The target is an ArsR-type helix-turn-helix domain-containing protein from Subtercola, and the sequence here may cover just one domain. Its site is a mostly helical, hydrophobic surface with a few charged residues and adjoining loops.

Target sequence: MSVSLVGHGDDYAAARAYRALGATSTRVEILRLVLASGEVSAAELMAALALTRNGVHHHLRALTDDGLLLERHTTHPRGSGPITYWRADPDEVLTMLEDLTAHVMSAAHLPTP

Starting minibinder, 86 residues: SKREIEELVREVRRIMREIRRKAEEAERAGDREAREHAERMRRELRRLEEVVRFIERAELPPEMYDVALFLLELALYMARIILRNV

Structure prediction before any mutation:
């Protein structure tokens, strides 16, 4: 495991927020698909993005840990056993976007008066 | 580049205007569920406006252009989703 870059002050807080969001095109695409579909399974993301199972679960775990996705554990619609779906909370995505923007731009995010 | 940032801001704002128009139409539909939906859209719209205004105001150094572009791309996608759910 490579050592992450650390120790550069407030610019690092912005870079960490950018990295924690996983500002790769893949995590953005996952958010797009989830927001567009309402809910997705890992298999649907694997097919849509041409990713491996481990690759998809890596991104889903990161987005879920950051609160942007919510897991729903249920039974497959055809009764074939357990399945997990992920959905986005649009309010949480907007909150993250607001917080990240305020942090990155170094200006106070002013609440509506 | 700064030009790319300005282009994305214009596109996000174009979609935001369409959302505003759709929210006004839903508000005129008159029943409680339609008005609650319109209120939700307008709250989301105000939140997007704050993000966009913040980026426009910030006068970014060039090393932050990639981050600003990322934030605007996400804002653009959120705007498109909000519009689609109208």
């Amino acid at each position: 495991m490579s050592v992450s870059l650390v120790g550069h002050g407030d610019d690092y807080a912005a870079a960490r927020a950018y990295r924690a969001l996983g500002a790769t095109s893949t995590r953005v695409e996952i958010l797009r698909l989830v927001l567009a579909s309402g809910e997705v399974s890992a298999a649907e993301l694997m097919a849509a993005l041409a990713l491996t199972r481990n690759g998809v679960h890596h991104h889903l775990r990161a987005l879920t840990d950051d609160g942007l996705l919510l897991e729903r554990h249920t039974t497959h619609p055809r009764g074939s056993g357990p399945i997990t779906y992920w959905r986005a909370d649009p309010d949480e995505v907007l909150t993250m976007l607001e917080d990240l923007t305020a942090h990155v731009m170094s200006a106070a995010h002013l609440p509506t008066p | 580049s700064k030009r790319e940032i300005e282009e994305l801001v214009r596109e996000v704002r174009r979609i935001m205007r369409e959302i505003r128009r759709k929210a006004e139409e839903a508000e005129r539909a008159g029943d409680r569920e339609a008005r609650e939906h319109a209120e939700r859209m307008r709250r989301e719209l105000r939140r997007l406006e704050e993000v966009v205004r913040f980026i426009e105001r910030a006068e970014l150094p060039p090393e932050m252009y990639d981050v600003a572009l990322f934030l605007l791309e996400l804002a653009l996608y959120m705007a498109r989703i909000i519009l689609r759910n109208v």

The binder meets the site with its second and third helices. Each step makes one or more swaps in the parent, the best design so far. The structures and binding effects, however plausible, are all predictions and have not been measured.

Step 1. With the L74H swap in helix 3, does the binder become less sticky toward the target?

Result: Yes, it is predicted to be less sticky, and the parent stays. Binder L74 rests against target L97, whereas the histidine variant cannot be placed reliably on the target. A polar ring probably suits this hydrophobic spot poorly.

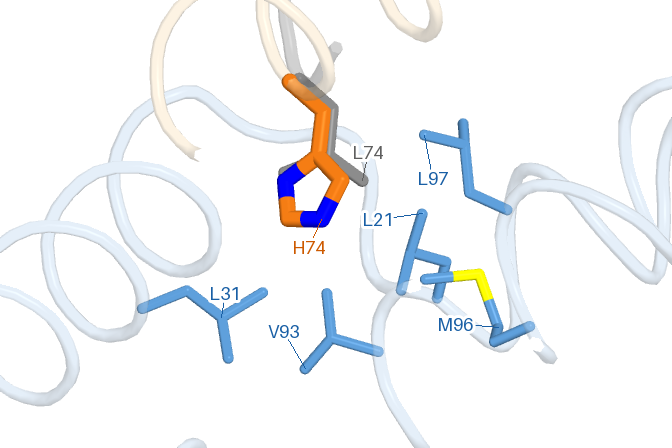
L74H is overlaid on the parent's pose, with the old side chain in gray, the new one in orange, and target residues including L31 and L97 in blue. These views use one predicted model apiece and draw its polar contacts as dashes; the discussion ignores those that don't recur across predictions.

Step 2. Is V51R, in helix 2, a neutral change as far as binding goes?

Result: No, it is predicted to be detrimental and is dropped. Binder V51 sits against target L97, E98 and T101. With arginine, no dependable pose emerges, which suggests that a long, charged side chain fits badly despite the acid nearby.

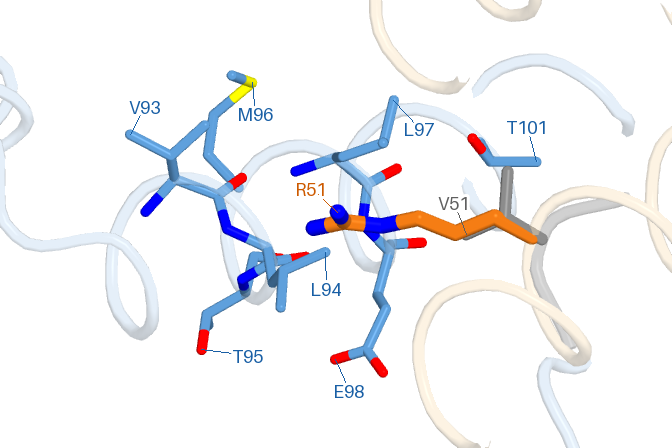
V51R is overlaid on the parent's pose near target L97, E98 and T101.

Step 3. Does M78T, in helix 3, cost us anything in binding?

Result: No, it gains predicted binding and becomes the parent. Binder M78 touches target P90, V93 and L94. Threonine keeps the contacts with P90 and L94, and the binder shifts on the target. The shorter side chain may let the helix settle more comfortably.

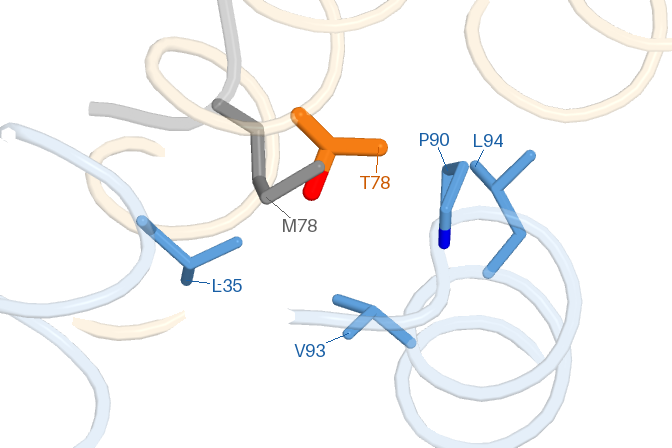
M78T is shown with target L35, P90, V93 and L94.

Step 4. Does Y77V, in helix 3, make the binder less sticky?

Result: Yes, the modelled grip weakens, so tyrosine stays. Binder Y77 covers target L35 and A36, while valine reaches only L35. Binder T78 also loses target P90, although binder V51 and V67 pick up target T101 and V104, respectively. The broad ring seems to provide coverage that valine cannot.

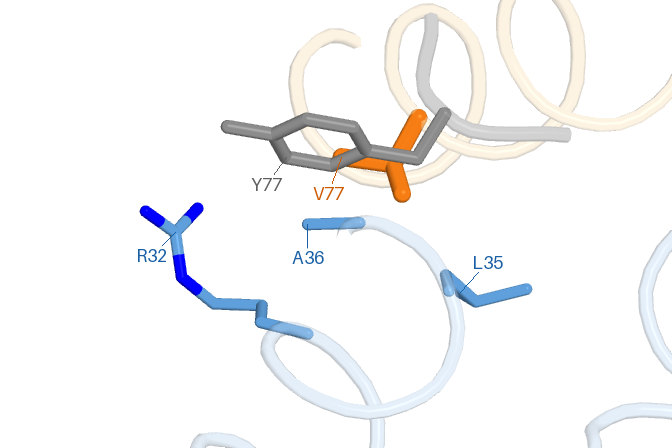
Y77V is shown with target R32, L35 and A36.

Step 5. Is R84F, near the end of helix 3, neutral for binding?

Result: Yes, it is predicted to be about neutral, and the parent is unchanged. Binder R84 only grazes target A36, S37 and G38, and phenylalanine finds no lasting contact. There appears to be little to lose here.

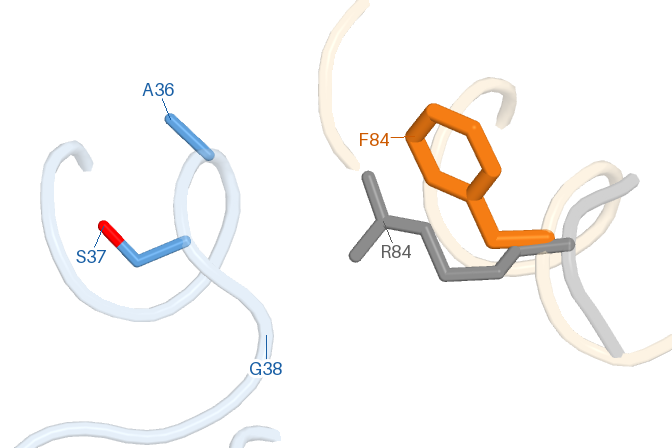
R84F is shown with target A36, S37 and G38.

Step 6. Do A58V, in the loop after helix 2, and L74N together cost us any binding?

Result: Yes, the predicted loss is large, and both are discarded. Binder A58 just brushes target L110, while binder L74 lies against target L31 and L97. The variant has no trustworthy pose. A polar residue at position 74 is the likelier cause, given step 1, but the two swaps are not tested separately.

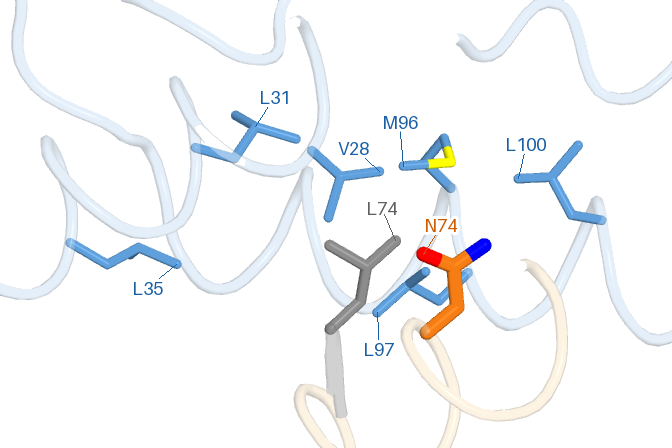
L74N is shown with target residues including L31, L97 and L100.

Step 7. With R84Y, does the binder become less sticky?

Result: No, it is computed to be about equally sticky, and the parent stays. Tyrosine gives up arginine's faint touch on target A36, S37 and G38 without finding a stable partner, and binder F70 loses target Y18. Neither aromatic ring tried at position 84 offers an evident advantage.

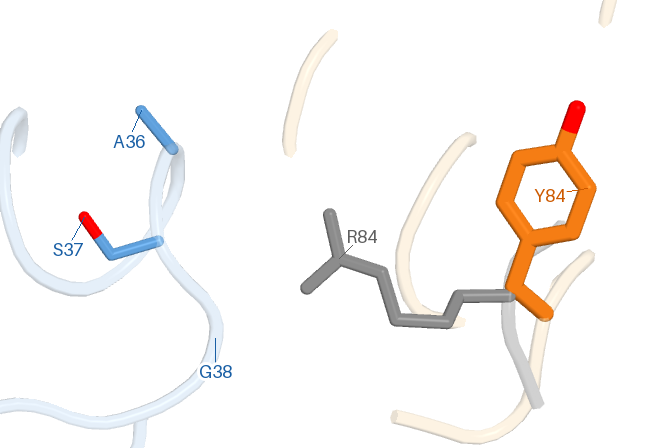
R84Y is shown beside target A36, S37 and G38.

Step 8. Is E44N, in helix 2, a neutral change?

Result: No, it is predicted to be beneficial and is carried forward. Binder E44 leans on target L94 but holds its negative charge near target D91. Asparagine keeps the L94 contact and presumably relieves the repulsion. Binder V67 also gains contact with target V104.

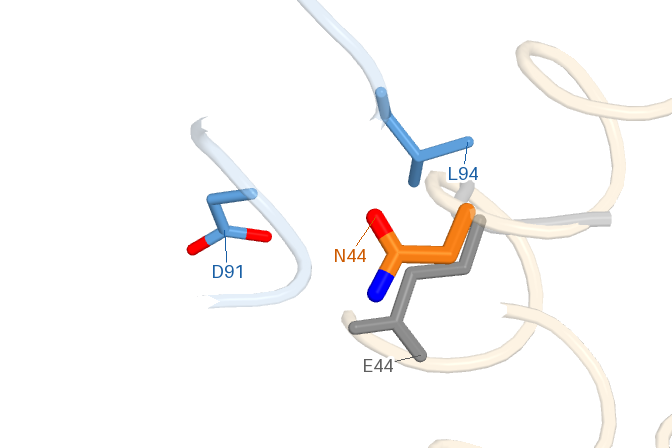
E44N is shown with target D91 and L94.

Step 9. Does V51K cost us anything in binding?

Result: Yes, predicted binding falls, so valine remains. Binder V51 touches target L97 and E98, but lysine keeps only E98. Together with step 2, this suggests that a compact hydrophobic side chain is worth more here than a positive charge near the acid.

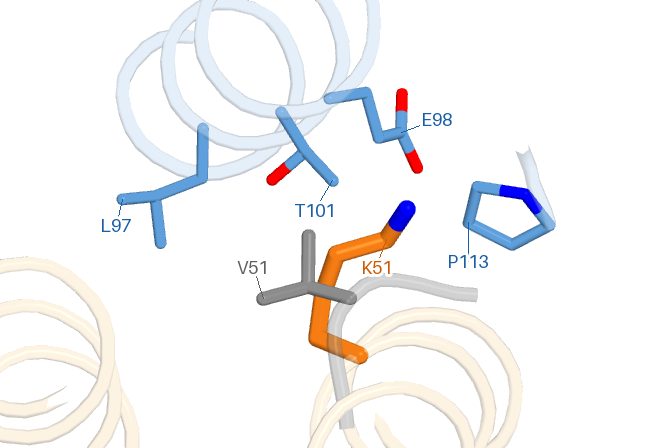
V51K is shown with target L97, E98, T101 and P113.

Step 10. Does E73D, in helix 3, leave the binder less sticky?

Result: Yes, it is expected to be less sticky and is set aside. Binder E73 both lies against target R32 and forms a salt bridge with it. Aspartate, one carbon shorter, keeps the bridge but loses the packing, so side-chain length appears to matter.

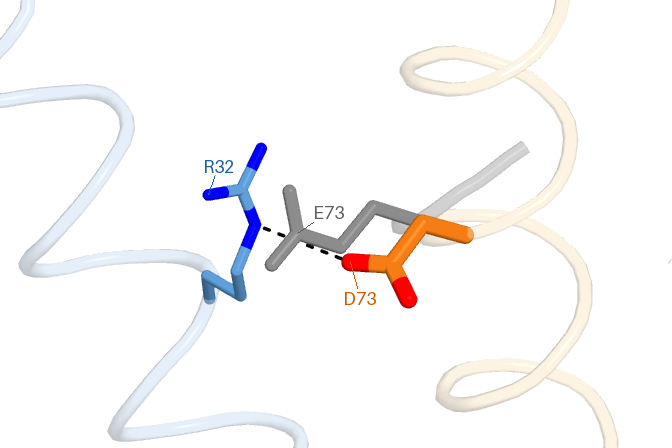
E73D is shown with target R32.

Step 11. Is E73R neutral as far as binding goes?

Result: No, it is computed to be detrimental, and glutamate stays. The salt bridge and packing with target R32 both disappear, and no persistent contact replaces them. The two positive side chains probably avoid each other.

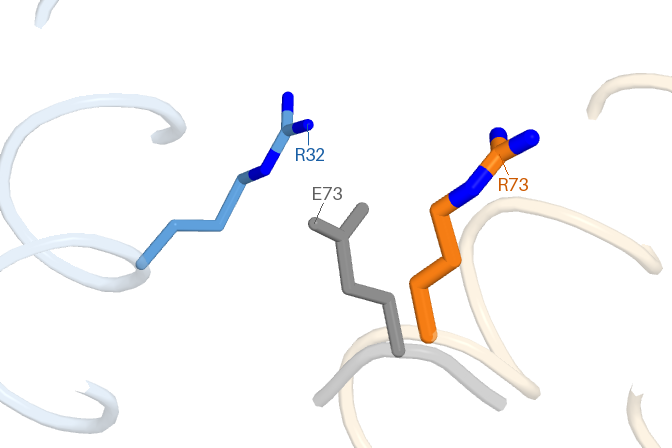
E73R is shown with target R32.

Step 12. Does I81Y, in helix 3, carry a cost in binding?

Result: No, predicted binding improves, and this variant becomes the parent. Binder I81 touches target L35 and P90. Tyrosine keeps both and extends to target G38 and A88, hydrogen bonding to their backbones. Binder L71 also gains target T101, and binder T78 gains target V93. A longer side chain with a polar tip seems to suit this mix of hydrophobic surface and accessible backbone.

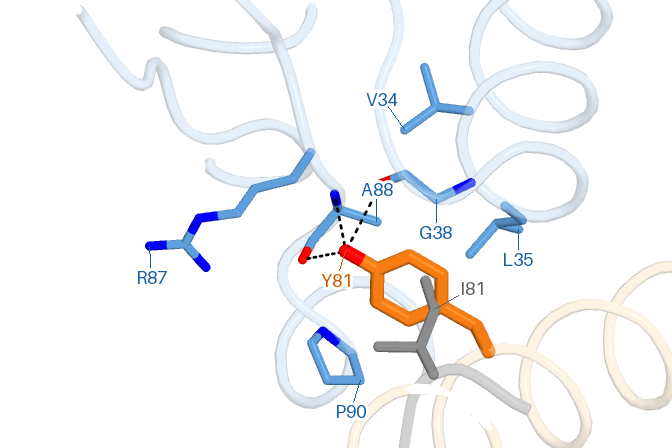
I81Y is shown with target residues including L35, G38, A88 and P90.

Step 13. With T78M, which restores the starting residue, does the binder become less sticky?

Result: Yes, it is predicted to be less sticky, so threonine stays. Binder T78 touches target V93 and L94. Methionine adds target L35 and P90, and binder V51 gains target T101. However, binder Y81 loses its packing against target A88, and binder I82 loses target P90. The extra bulk may hold neighbouring residues off the surface, in keeping with step 3.

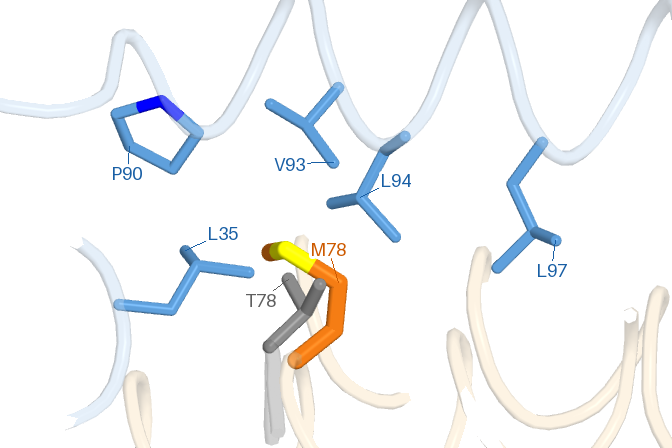
T78M is shown with target L35, P90, V93, L94 and L97.

Step 14. Is the pairing of I55A in helix 2 with F70L in helix 3 neutral?

Result: No, it is predicted to be beneficial, and both swaps are kept. Alanine gives up a marginal touch on target M105, while leucine keeps target V28 and lets go of target Y18. Elsewhere, binder N44 gains a hydrogen bond to target D91, binder F54 reaches target V104, and binder T78 regains target P90. Binder R47 loses its hydrogen bond and salt bridge to target D91, and binder L60 leaves target M105. These mixed changes do not clearly explain the gain, and neither swap can be credited alone.

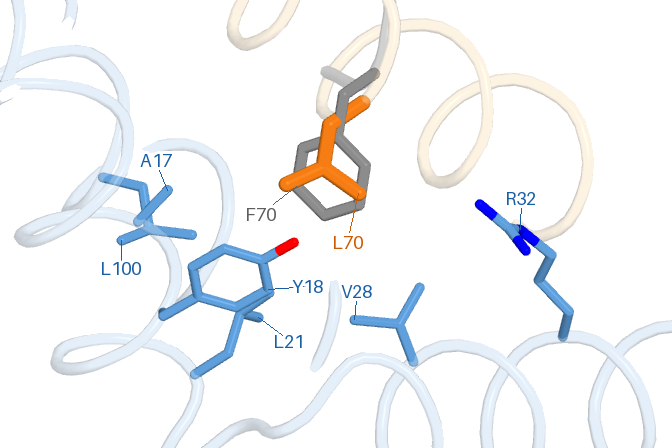
F70L is shown with target residues including Y18, L21 and V28.

Step 15. Do N44H and Y81I together cost us any binding?

Result: Yes, modelled binding declines, and the parent stays. Histidine keeps target L94 but lacks the hydrogen bond to target D91. Isoleucine keeps target L35 but misses G38 and P90. Binder V67, T78 and I82 also lose contacts, while binder R47 and M64 gain some. Step 12 suggests that removing the tyrosine contributes, but histidine's share is unknown.

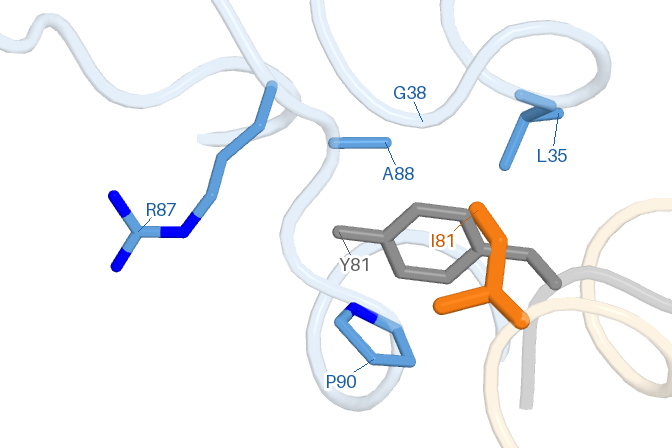
Y81I is shown with target L35, G38, R87, A88 and P90.

Step 16. Does I82T, in helix 3, make the binder less sticky?

Result: Yes, it is expected to hold less well, and isoleucine remains. Binder I82 sits against target P90, which threonine scarcely reaches. New contacts from binder P61 to target L110 and from binder M64 to target A108 apparently do not make up for the lost hydrophobic packing.

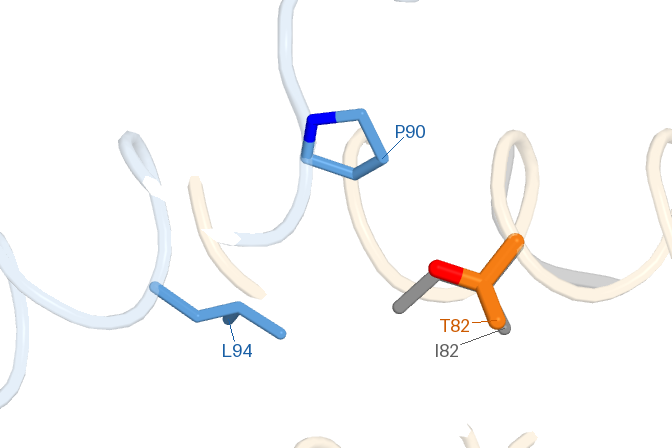
I82T is shown with target P90 and L94.

Step 17. Is R40H, in helix 2, a neutral change for binding?

Result: Yes, it is predicted to be roughly neutral and is not adopted. Binder R40 only skims target D91. Histidine hydrogen bonds to that residue and binder R47 gains a bond to its backbone, but binder N44 loses its own bond there. The exchange of partners may simply even out.

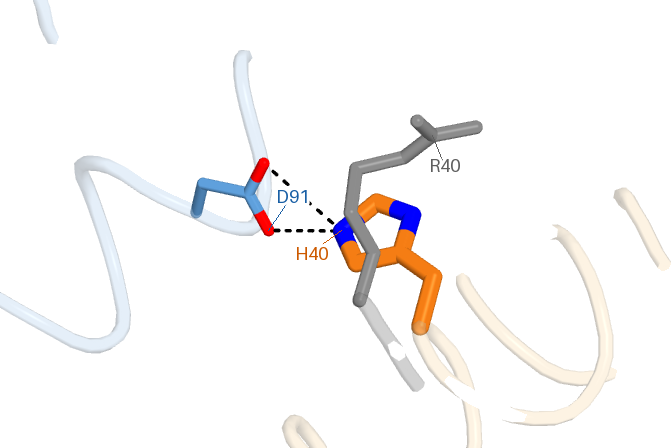
R40H is shown with target D91.

The best design overall comes from step 14 and carries E44N, I55A, F70L, M78T and I81Y. It is predicted to bind far better than the start, and its interface is modelled with confidence.

Final sequence: SKREIEELVREVRRIMREIRRKAEEAERAGDREAREHAERMRRNLRRLEEVVRFAERAELPPEMYDVALLLLELALYTARYILRNV

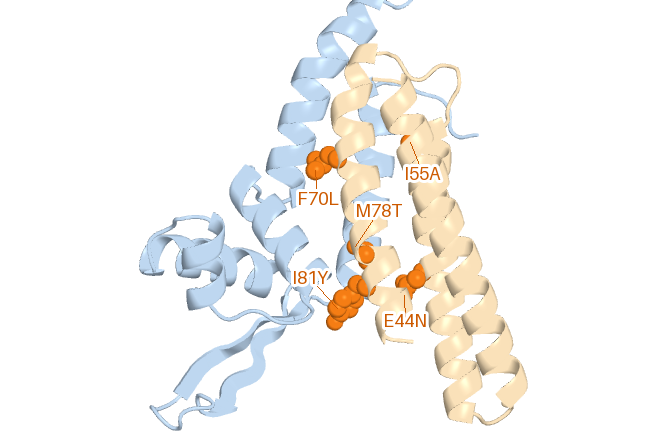
The final complex is shown with the target in pale blue, the binder in pale orange, and the side chains that differ from the start as orange spheres.

For this target, the predictions favor a hydrophobic centre, with binder V51 and L74 against target L97. Along helix 3, they favor a broad ring at binder position 77 over target L35 and A36, a small threonine at 78, and a hydrophobic side chain at 82 against target P90. Tyrosine is preferred to isoleucine at binder position 81, probably for its reach toward target G38, since its backbone hydrogen bonds are absent from the final model. The smaller binder residues A55 and L70 are supported only as a pair.

Around that centre, the predictions favor glutamate at binder position 73, long enough both to pair with target R32 and to lie against it, and uncharged asparagine at 44 beside target D91. Binder positions 40 and 84 appear indifferent to the swaps tried. The changes to avoid in the binder are long positive side chains at 51, polar ones at 74, an acid at 44, methionine at 78, a shortened or reversed charge at 73, and smaller side chains that give up packing at 77, 81 or 82.